Researcher: The target is a fasciclin from Cyanobacteriota, possibly a single domain of the protein.

Its sequence is: MPDIVDTAINAGSFNTLVTAITTAGLDTALKGSGPFTVFAPTDEAFSKLVSGTVESLLQDIPKLRQILEYHVVSGKVMAADVVKQNSVPTVEGSSLKIDASNGVKVNDATVVTPDVAADNGVIHAIDTVLIP

The starting minibinder, 68 residues long, is: ESAIEKMFRLYLRALKVVYRLFLQEGTEESFKEFLKRAKIFTKIFLKMLKREIKKIIKKKFGPKFFKN

Computed backbone of the complex, before any changes:
């Protein structure tokens, strides 16, 4: 079973995310033993950002790393476990707010495809980029 | 702009950023790291490009075009 990075590549919906992860050098960490949970914005999620935002973040590596690490949670947290919590701490240090009253929302993002399995964790596809 | 065009534009932007970071150091070690990163970027880009082309082919010609 592929790791989180290869799973995101193979899914074909996370091209911008994979480019960002690779640029920030986080691909090495996310290929580690983990386990990791990644709230992965789809390419459609990135398209909701103001034009030029992704390009600007690619030129500001510390900021890019911060934003990407806000999408990563240590441990394998399946959607069923996410919904039991009010908040979830991230690798960035700040927490995500969980609202499971109508589907699963993480901050302002909706989980559109939960529980995408990877060798070293799990991916939850989200429809909005998480900003700390 | 098509998905492939966006991927290509972001790939070139990312590669340029990595190149500039290593030029700032200007050492043999930083150049070797740039080549290592460039190789990784290219491998990942080609994998994503292949995936996008397969999507287009399946949409136009149907799944039978790819047996696997």
């Amino acid at each position: 079973m592929p790791d989180i990075v290869d799973t995101a590549i193979n899914a074909g919906s996370f091209n911008t995310l994979v480019t960002a992860i690779t640029t920030a050098g986080l691909d090495t960490a996310l290929k580690g033993s983990g386990p990791f949970t990644v709230f992965a914005p789809t390419d459609e999620a990135f398209s909701k950002l103001v034009s030029g935002t992704v390009e600007s973040l690619l030129q500001d590596i510390p900021k890019l790393r911060q934003i990407l690490e806000y999408h990563v949670v240590s441990g394998k947290v399946m959607a069923a476990d996410v919904v039991k919590q009010n908040s979830v701490p991230t690798v960035e240090g700040s927490s995500l707010k969980i609202d499971a009253s109508n589907g699963v929302k993480v901050n302002d993002a909706t989980v559109v495809t939960p529980d995408v399995a990877a060798d070293n964790g799990v991916i939850h596809a989200i429809d909005t980029v998480l900003i700390p | 702009e098509s998905a492939i065009e966006k991927m290509f534009r972001l790939y070139l932007r990312a590669l340029k950023v990595v190149y500039r970071l290593f030029l700032q150091e200007g050492t043999e070690e930083s150049f070797k790291e740039f080549l290592k990163r460039a190789k990784i970027f290219t491998k990942i880009f080609l994998k994503m490009l292949k995936r996008e082309i397969k999507k287009i082919i399946k949409k136009k010609f149907g799944p039978k075009f790819f047996k696997n």

Where does it sit?

Modeller: Two binder helices lie across a mostly helical site. Helix 1 meets the target around Glu55 and Leu58, while helix 2 runs along the stretch from target Asp6 to Asp27. Every structure, gain, loss and neutral result here is a computed estimate rather than a measurement.

Researcher: The first step is Phe41Leu in binder helix 2. What does it do?

Modeller: Phe41 rests against target Thr22 and Thr23. The mutation is predicted to improve binding greatly and enters the parent sequence, the best design so far, against which each step is judged. Leucine contacts target Thr19 and Thr22, and binder Lys36 gains a hydrogen bond to target Thr28. A smaller hydrophobic side chain probably lets the helix settle better.

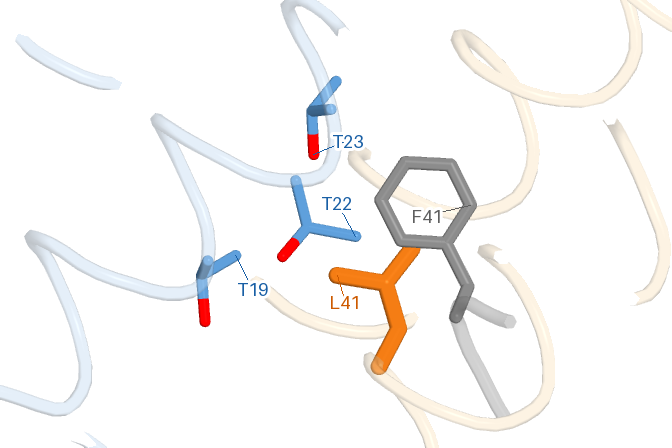
Phe41Leu near target Thr19, Thr22 and Thr23, with the old side chain gray, the new one orange and target residues blue. Dashes in these pictures mark polar contacts in a single prediction; the text counts only contacts that most of the models share.

Researcher: What about Arg37Ala, one turn away?

Modeller: Arg37 touches target Thr22, forms a salt bridge with Asp27 and hydrogen-bonds to Thr28. The calculation strongly disfavors alanine. It only grazes Thr22, and losing the polar contacts is the likely cost.

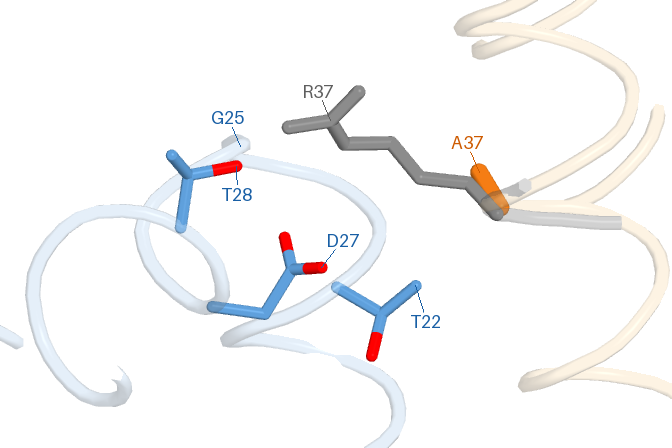
Arg37Ala near target Thr22, Asp27 and Thr28.

Researcher: And Leu41Asn, replacing the leucine against target Thr19 and Thr22?

Modeller: That is computed to be very unfavorable. The binder cannot be placed reliably, so its new contacts are unknown. Since asparagine is close to leucine in size, the position seems to need nonpolar character too.

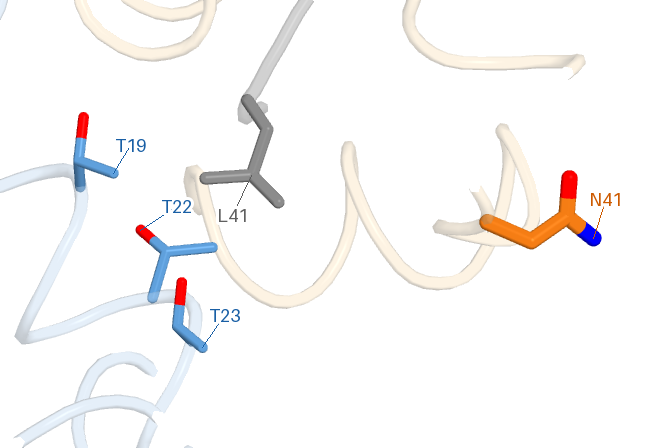
Leu41Asn, overlaid on the earlier design's pose, near target Thr19, Thr22 and Thr23.

Researcher: How does Arg9Glu fare in helix 1?

Modeller: Arg9 makes a salt bridge with target Glu55. Reversing its charge is predicted to destabilize the complex. The glutamate finds no lasting partner, plausibly because Glu55 repels it.

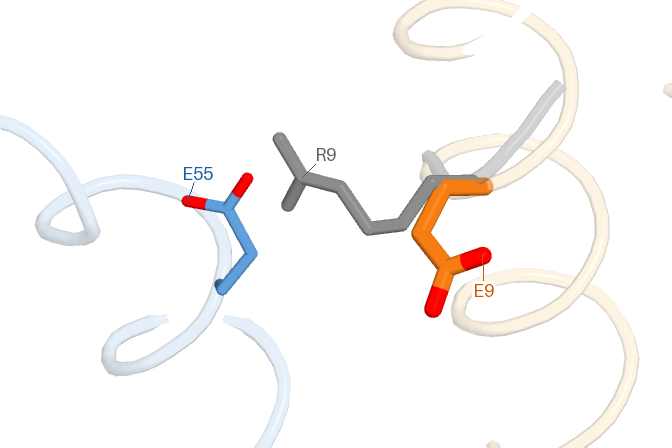
Arg9Glu beside target Glu55.

Researcher: What happens with Ala14Tyr in the same helix?

Modeller: Ala14 sits against target Thr23. Tyrosine is predicted to impair binding severely. It reaches target Thr19, Thr23 and Leu58, but binder Leu10 loses target Thr16 and Thr19, and binder Lys36 loses its hydrogen bond. The bulky ring may shift the surrounding interface.

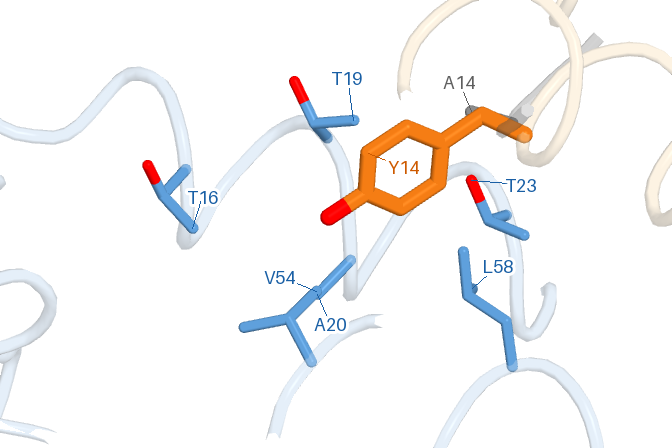
Ala14Tyr among target Thr19, Thr23 and Leu58.

Researcher: And Val17Leu, a turn further along?

Modeller: Val17 nestles among target Thr23, Leu58 and Ile61. Leucine is heavily disfavored by the calculation. No trustworthy arrangement emerges to show why, though a longer side chain may not fit there.

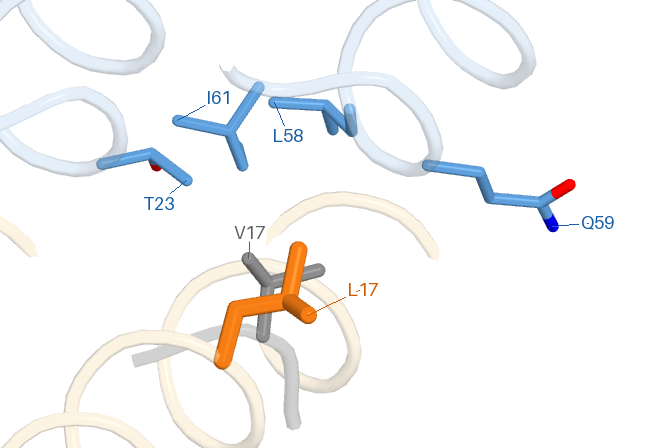
Val17Leu among target Thr23, Leu58, Gln59 and Ile61.

Researcher: In helix 2, what does Arg51Met do?

Modeller: Arg51 lies against Gly12 in a target loop. The mutation is computed to be unfavorable. Methionine keeps that contact, so the cause is unclear; the positive charge or polar tip may matter.

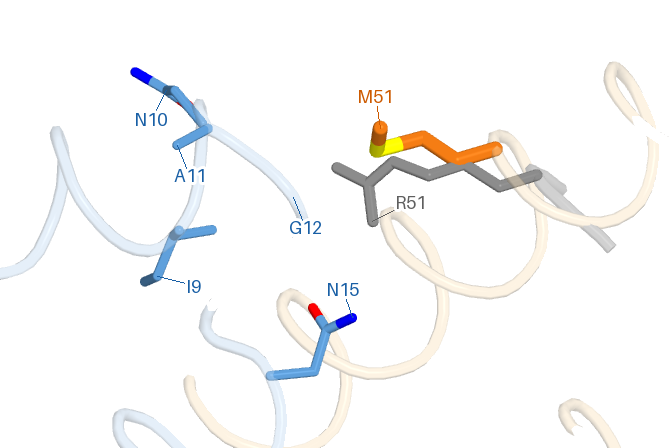
Arg51Met near target Ile9, Asn10 and Gly12.

Researcher: And Arg51Pro, at that same contact with target Gly12?

Modeller: Proline is predicted to destabilize the complex markedly. It holds no consistent contact, and binder Ile44 loses target Ile9. Lacking a backbone amide hydrogen, proline probably distorts the helix.

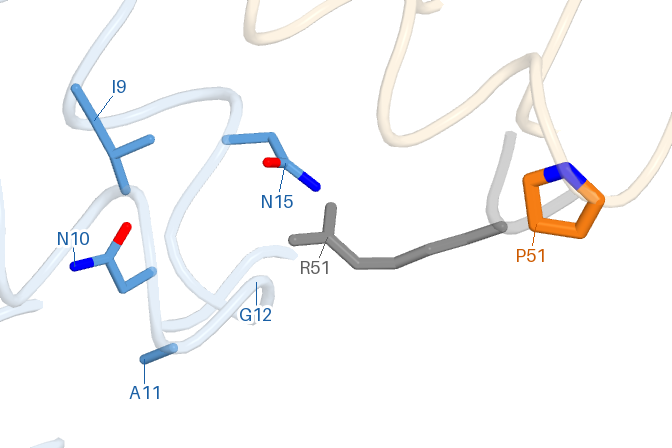
Arg51Pro near target Ile9, Asn10 and Gly12.

Researcher: What about Ile44Asn, also in helix 2?

Modeller: Ile44 contacts target Ile9, Asn15 and Val18. Asparagine is favored by the calculation and joins Leu41 in the parent sequence. It still touches Ile9 and Val18 and adds a hydrogen bond to target Thr22. Pairing its amide with that threonine may explain the gain, although contacts also shift elsewhere, with binder Arg37 now bonding to the backbone of target Thr23.

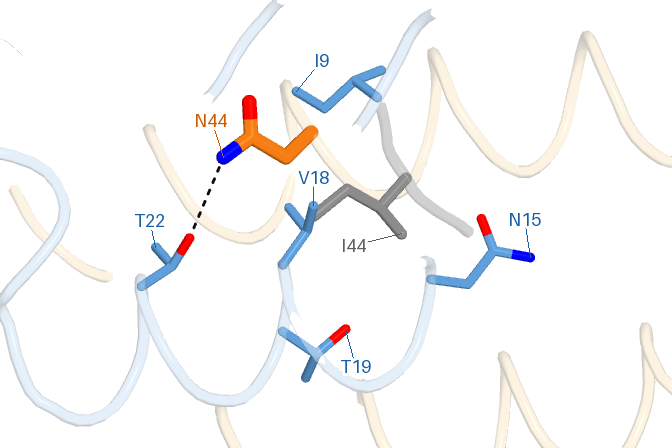
Ile44Asn among target Ile9, Val18 and Thr22.

Researcher: Back in helix 1, how does Arg13Ile compare?

Modeller: Arg13 leans on target Leu58 and Gln59. Isoleucine is predicted to stabilize the complex and is carried forward too. It keeps both contacts and adds target Glu55, while binder Leu10 now reaches Leu58. A compact hydrophobic group likely covers that target leucine better.

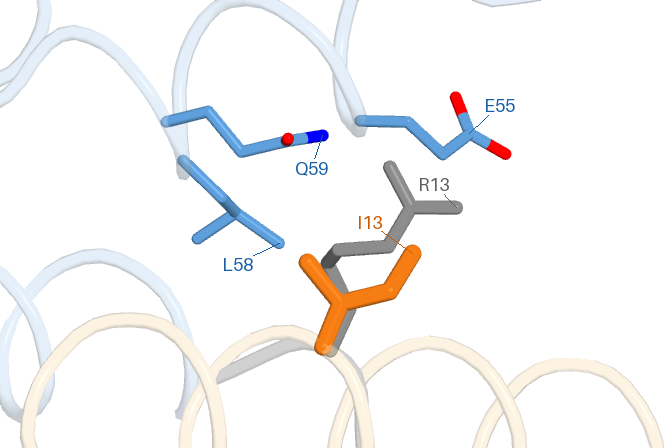
Arg13Ile beside target Glu55, Leu58 and Gln59.

Researcher: What does Glu52Gln change in helix 2?

Modeller: Glu52 hydrogen-bonds to target Asn15. The step is computed to be about neutral, so glutamate stays. Glutamine bonds to the backbone of target Gly12 instead, apparently an even trade.

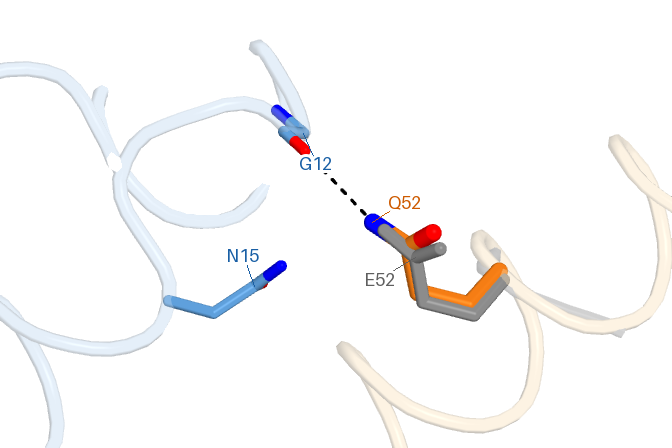
Glu52Gln near target Gly12 and Asn15.

Researcher: And Arg20Ile in helix 1?

Modeller: Arg20 only brushes target Gln59. Predicted binding hardly changes, and the parent sequence stands. Isoleucine has no persistent contact, suggesting that this position contributes little.

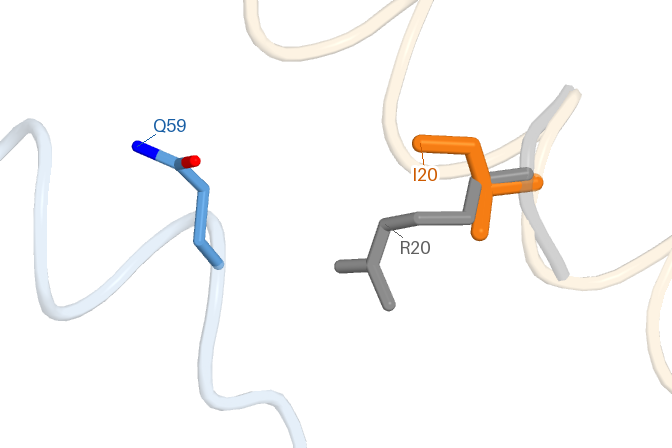
Arg20Ile near target Gln59.

Researcher: What about Thr27Ser, in the binder's loop?

Modeller: Thr27 has no regular partner on the target. The calculation is essentially indifferent, and threonine remains. Serine has no partner either, presumably being just as far from the interface.

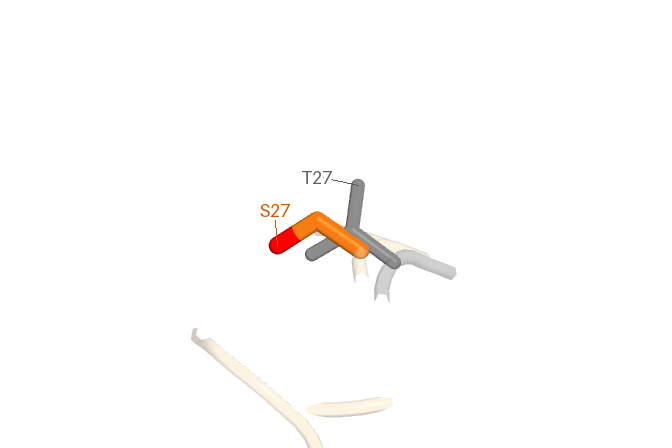
Thr27Ser, with no target residue close enough to draw.

Researcher: How does Ile13Ser fare?

Modeller: Ile13 covers target Glu55, Leu58 and Gln59. Serine is predicted to impair binding. It merely skims all three, and the salt bridge from binder Lys47 to target Asp6 disappears. Serine is probably too small and polar to fill this patch.

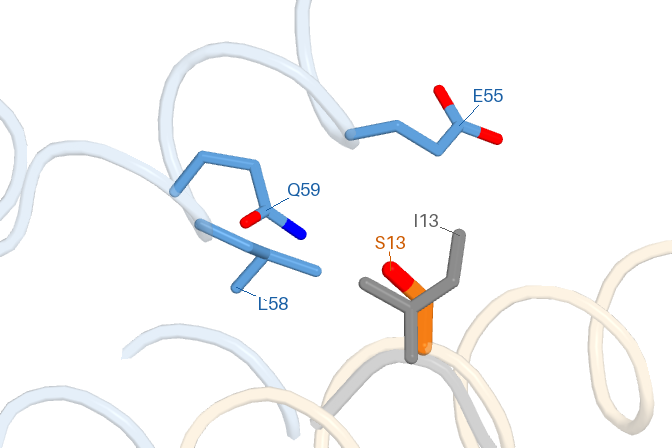
Ile13Ser beside target Glu55, Leu58 and Gln59.

Researcher: And Arg51Lys?

Modeller: In the current parent sequence, Arg51 touches target Asn10 and hydrogen-bonds to the backbone of Ile9. Lysine is computed to be roughly equivalent and is not adopted. It touches Asn10 and bonds to that residue's backbone. Taken with methionine and proline, this suggests that either long, positive hydrogen-bond donor serves.

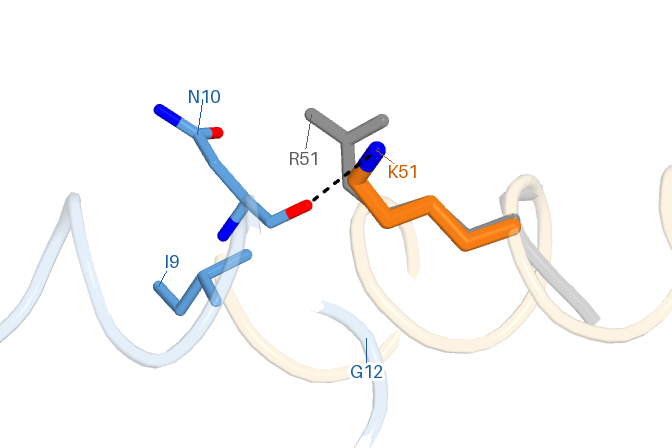
Arg51Lys near target Ile9, Asn10 and Gly12.

Researcher: What does Lys6Arg do in helix 1?

Modeller: Lys6 makes glancing contact with target Ser47. The complex's predicted stability stays about level, so lysine is retained. Arginine finds no firm contact, as might be expected at the rim. Binder Lys47 again loses its salt bridge, here without evident cost.

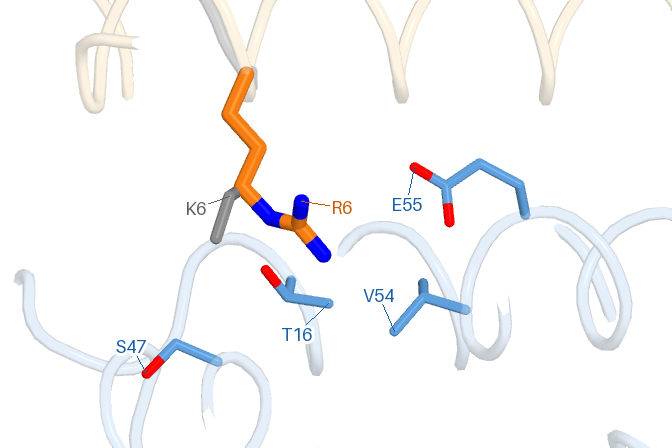
Lys6Arg near target Thr16, Ser47, Val54 and Glu55.

Researcher: Which design comes out best overall?

Modeller: The one carrying Phe41Leu, Ile44Asn and Arg13Ile. Together they are predicted to improve binding greatly over the start, with a confidently modelled interface.

Its sequence is: ESAIEKMFRLYLIALKVVYRLFLQEGTEESFKEFLKRAKILTKNFLKMLKREIKKIIKKKFGPKFFKN

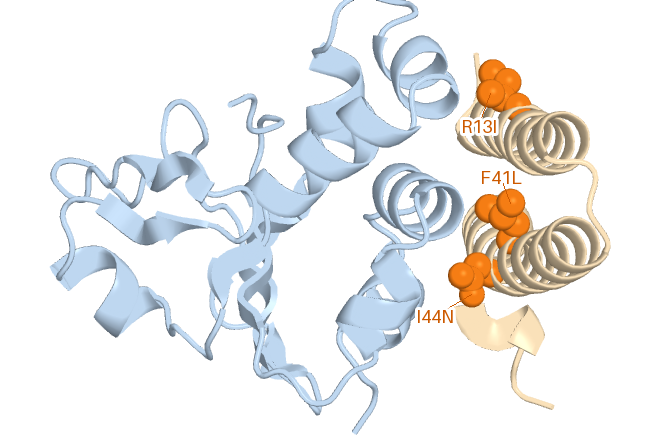
The whole final complex, with the target pale blue, the binder pale orange and side chains that differ from the start as orange spheres.

Researcher: So what does this target want from a binder?

Modeller: The predictions favor closely sized nonpolar side chains flanked by specific polar contacts. On binder helix 1, that means isoleucine at 13 against target Leu58, small alanine at 14, valine at 17, and arginine at 9 facing target Glu55. Binder Leu10 also packs broadly, though no step varies it.

On helix 2, they favor leucine at 41 and a hydrogen-bonding asparagine at 44, both beside target Thr22. They also favor arginine at 37, near target Asp27, and arginine or lysine at 51 to reach the target backbone. Binder positions 6, 20, 27 and 52 tolerate the mutations tried.

The predictions argue against extra bulk at 14 or 17, an aromatic ring or polar amide at 41, a negative charge at 9, short side chains at 13 or 37, and methionine or especially proline at 51.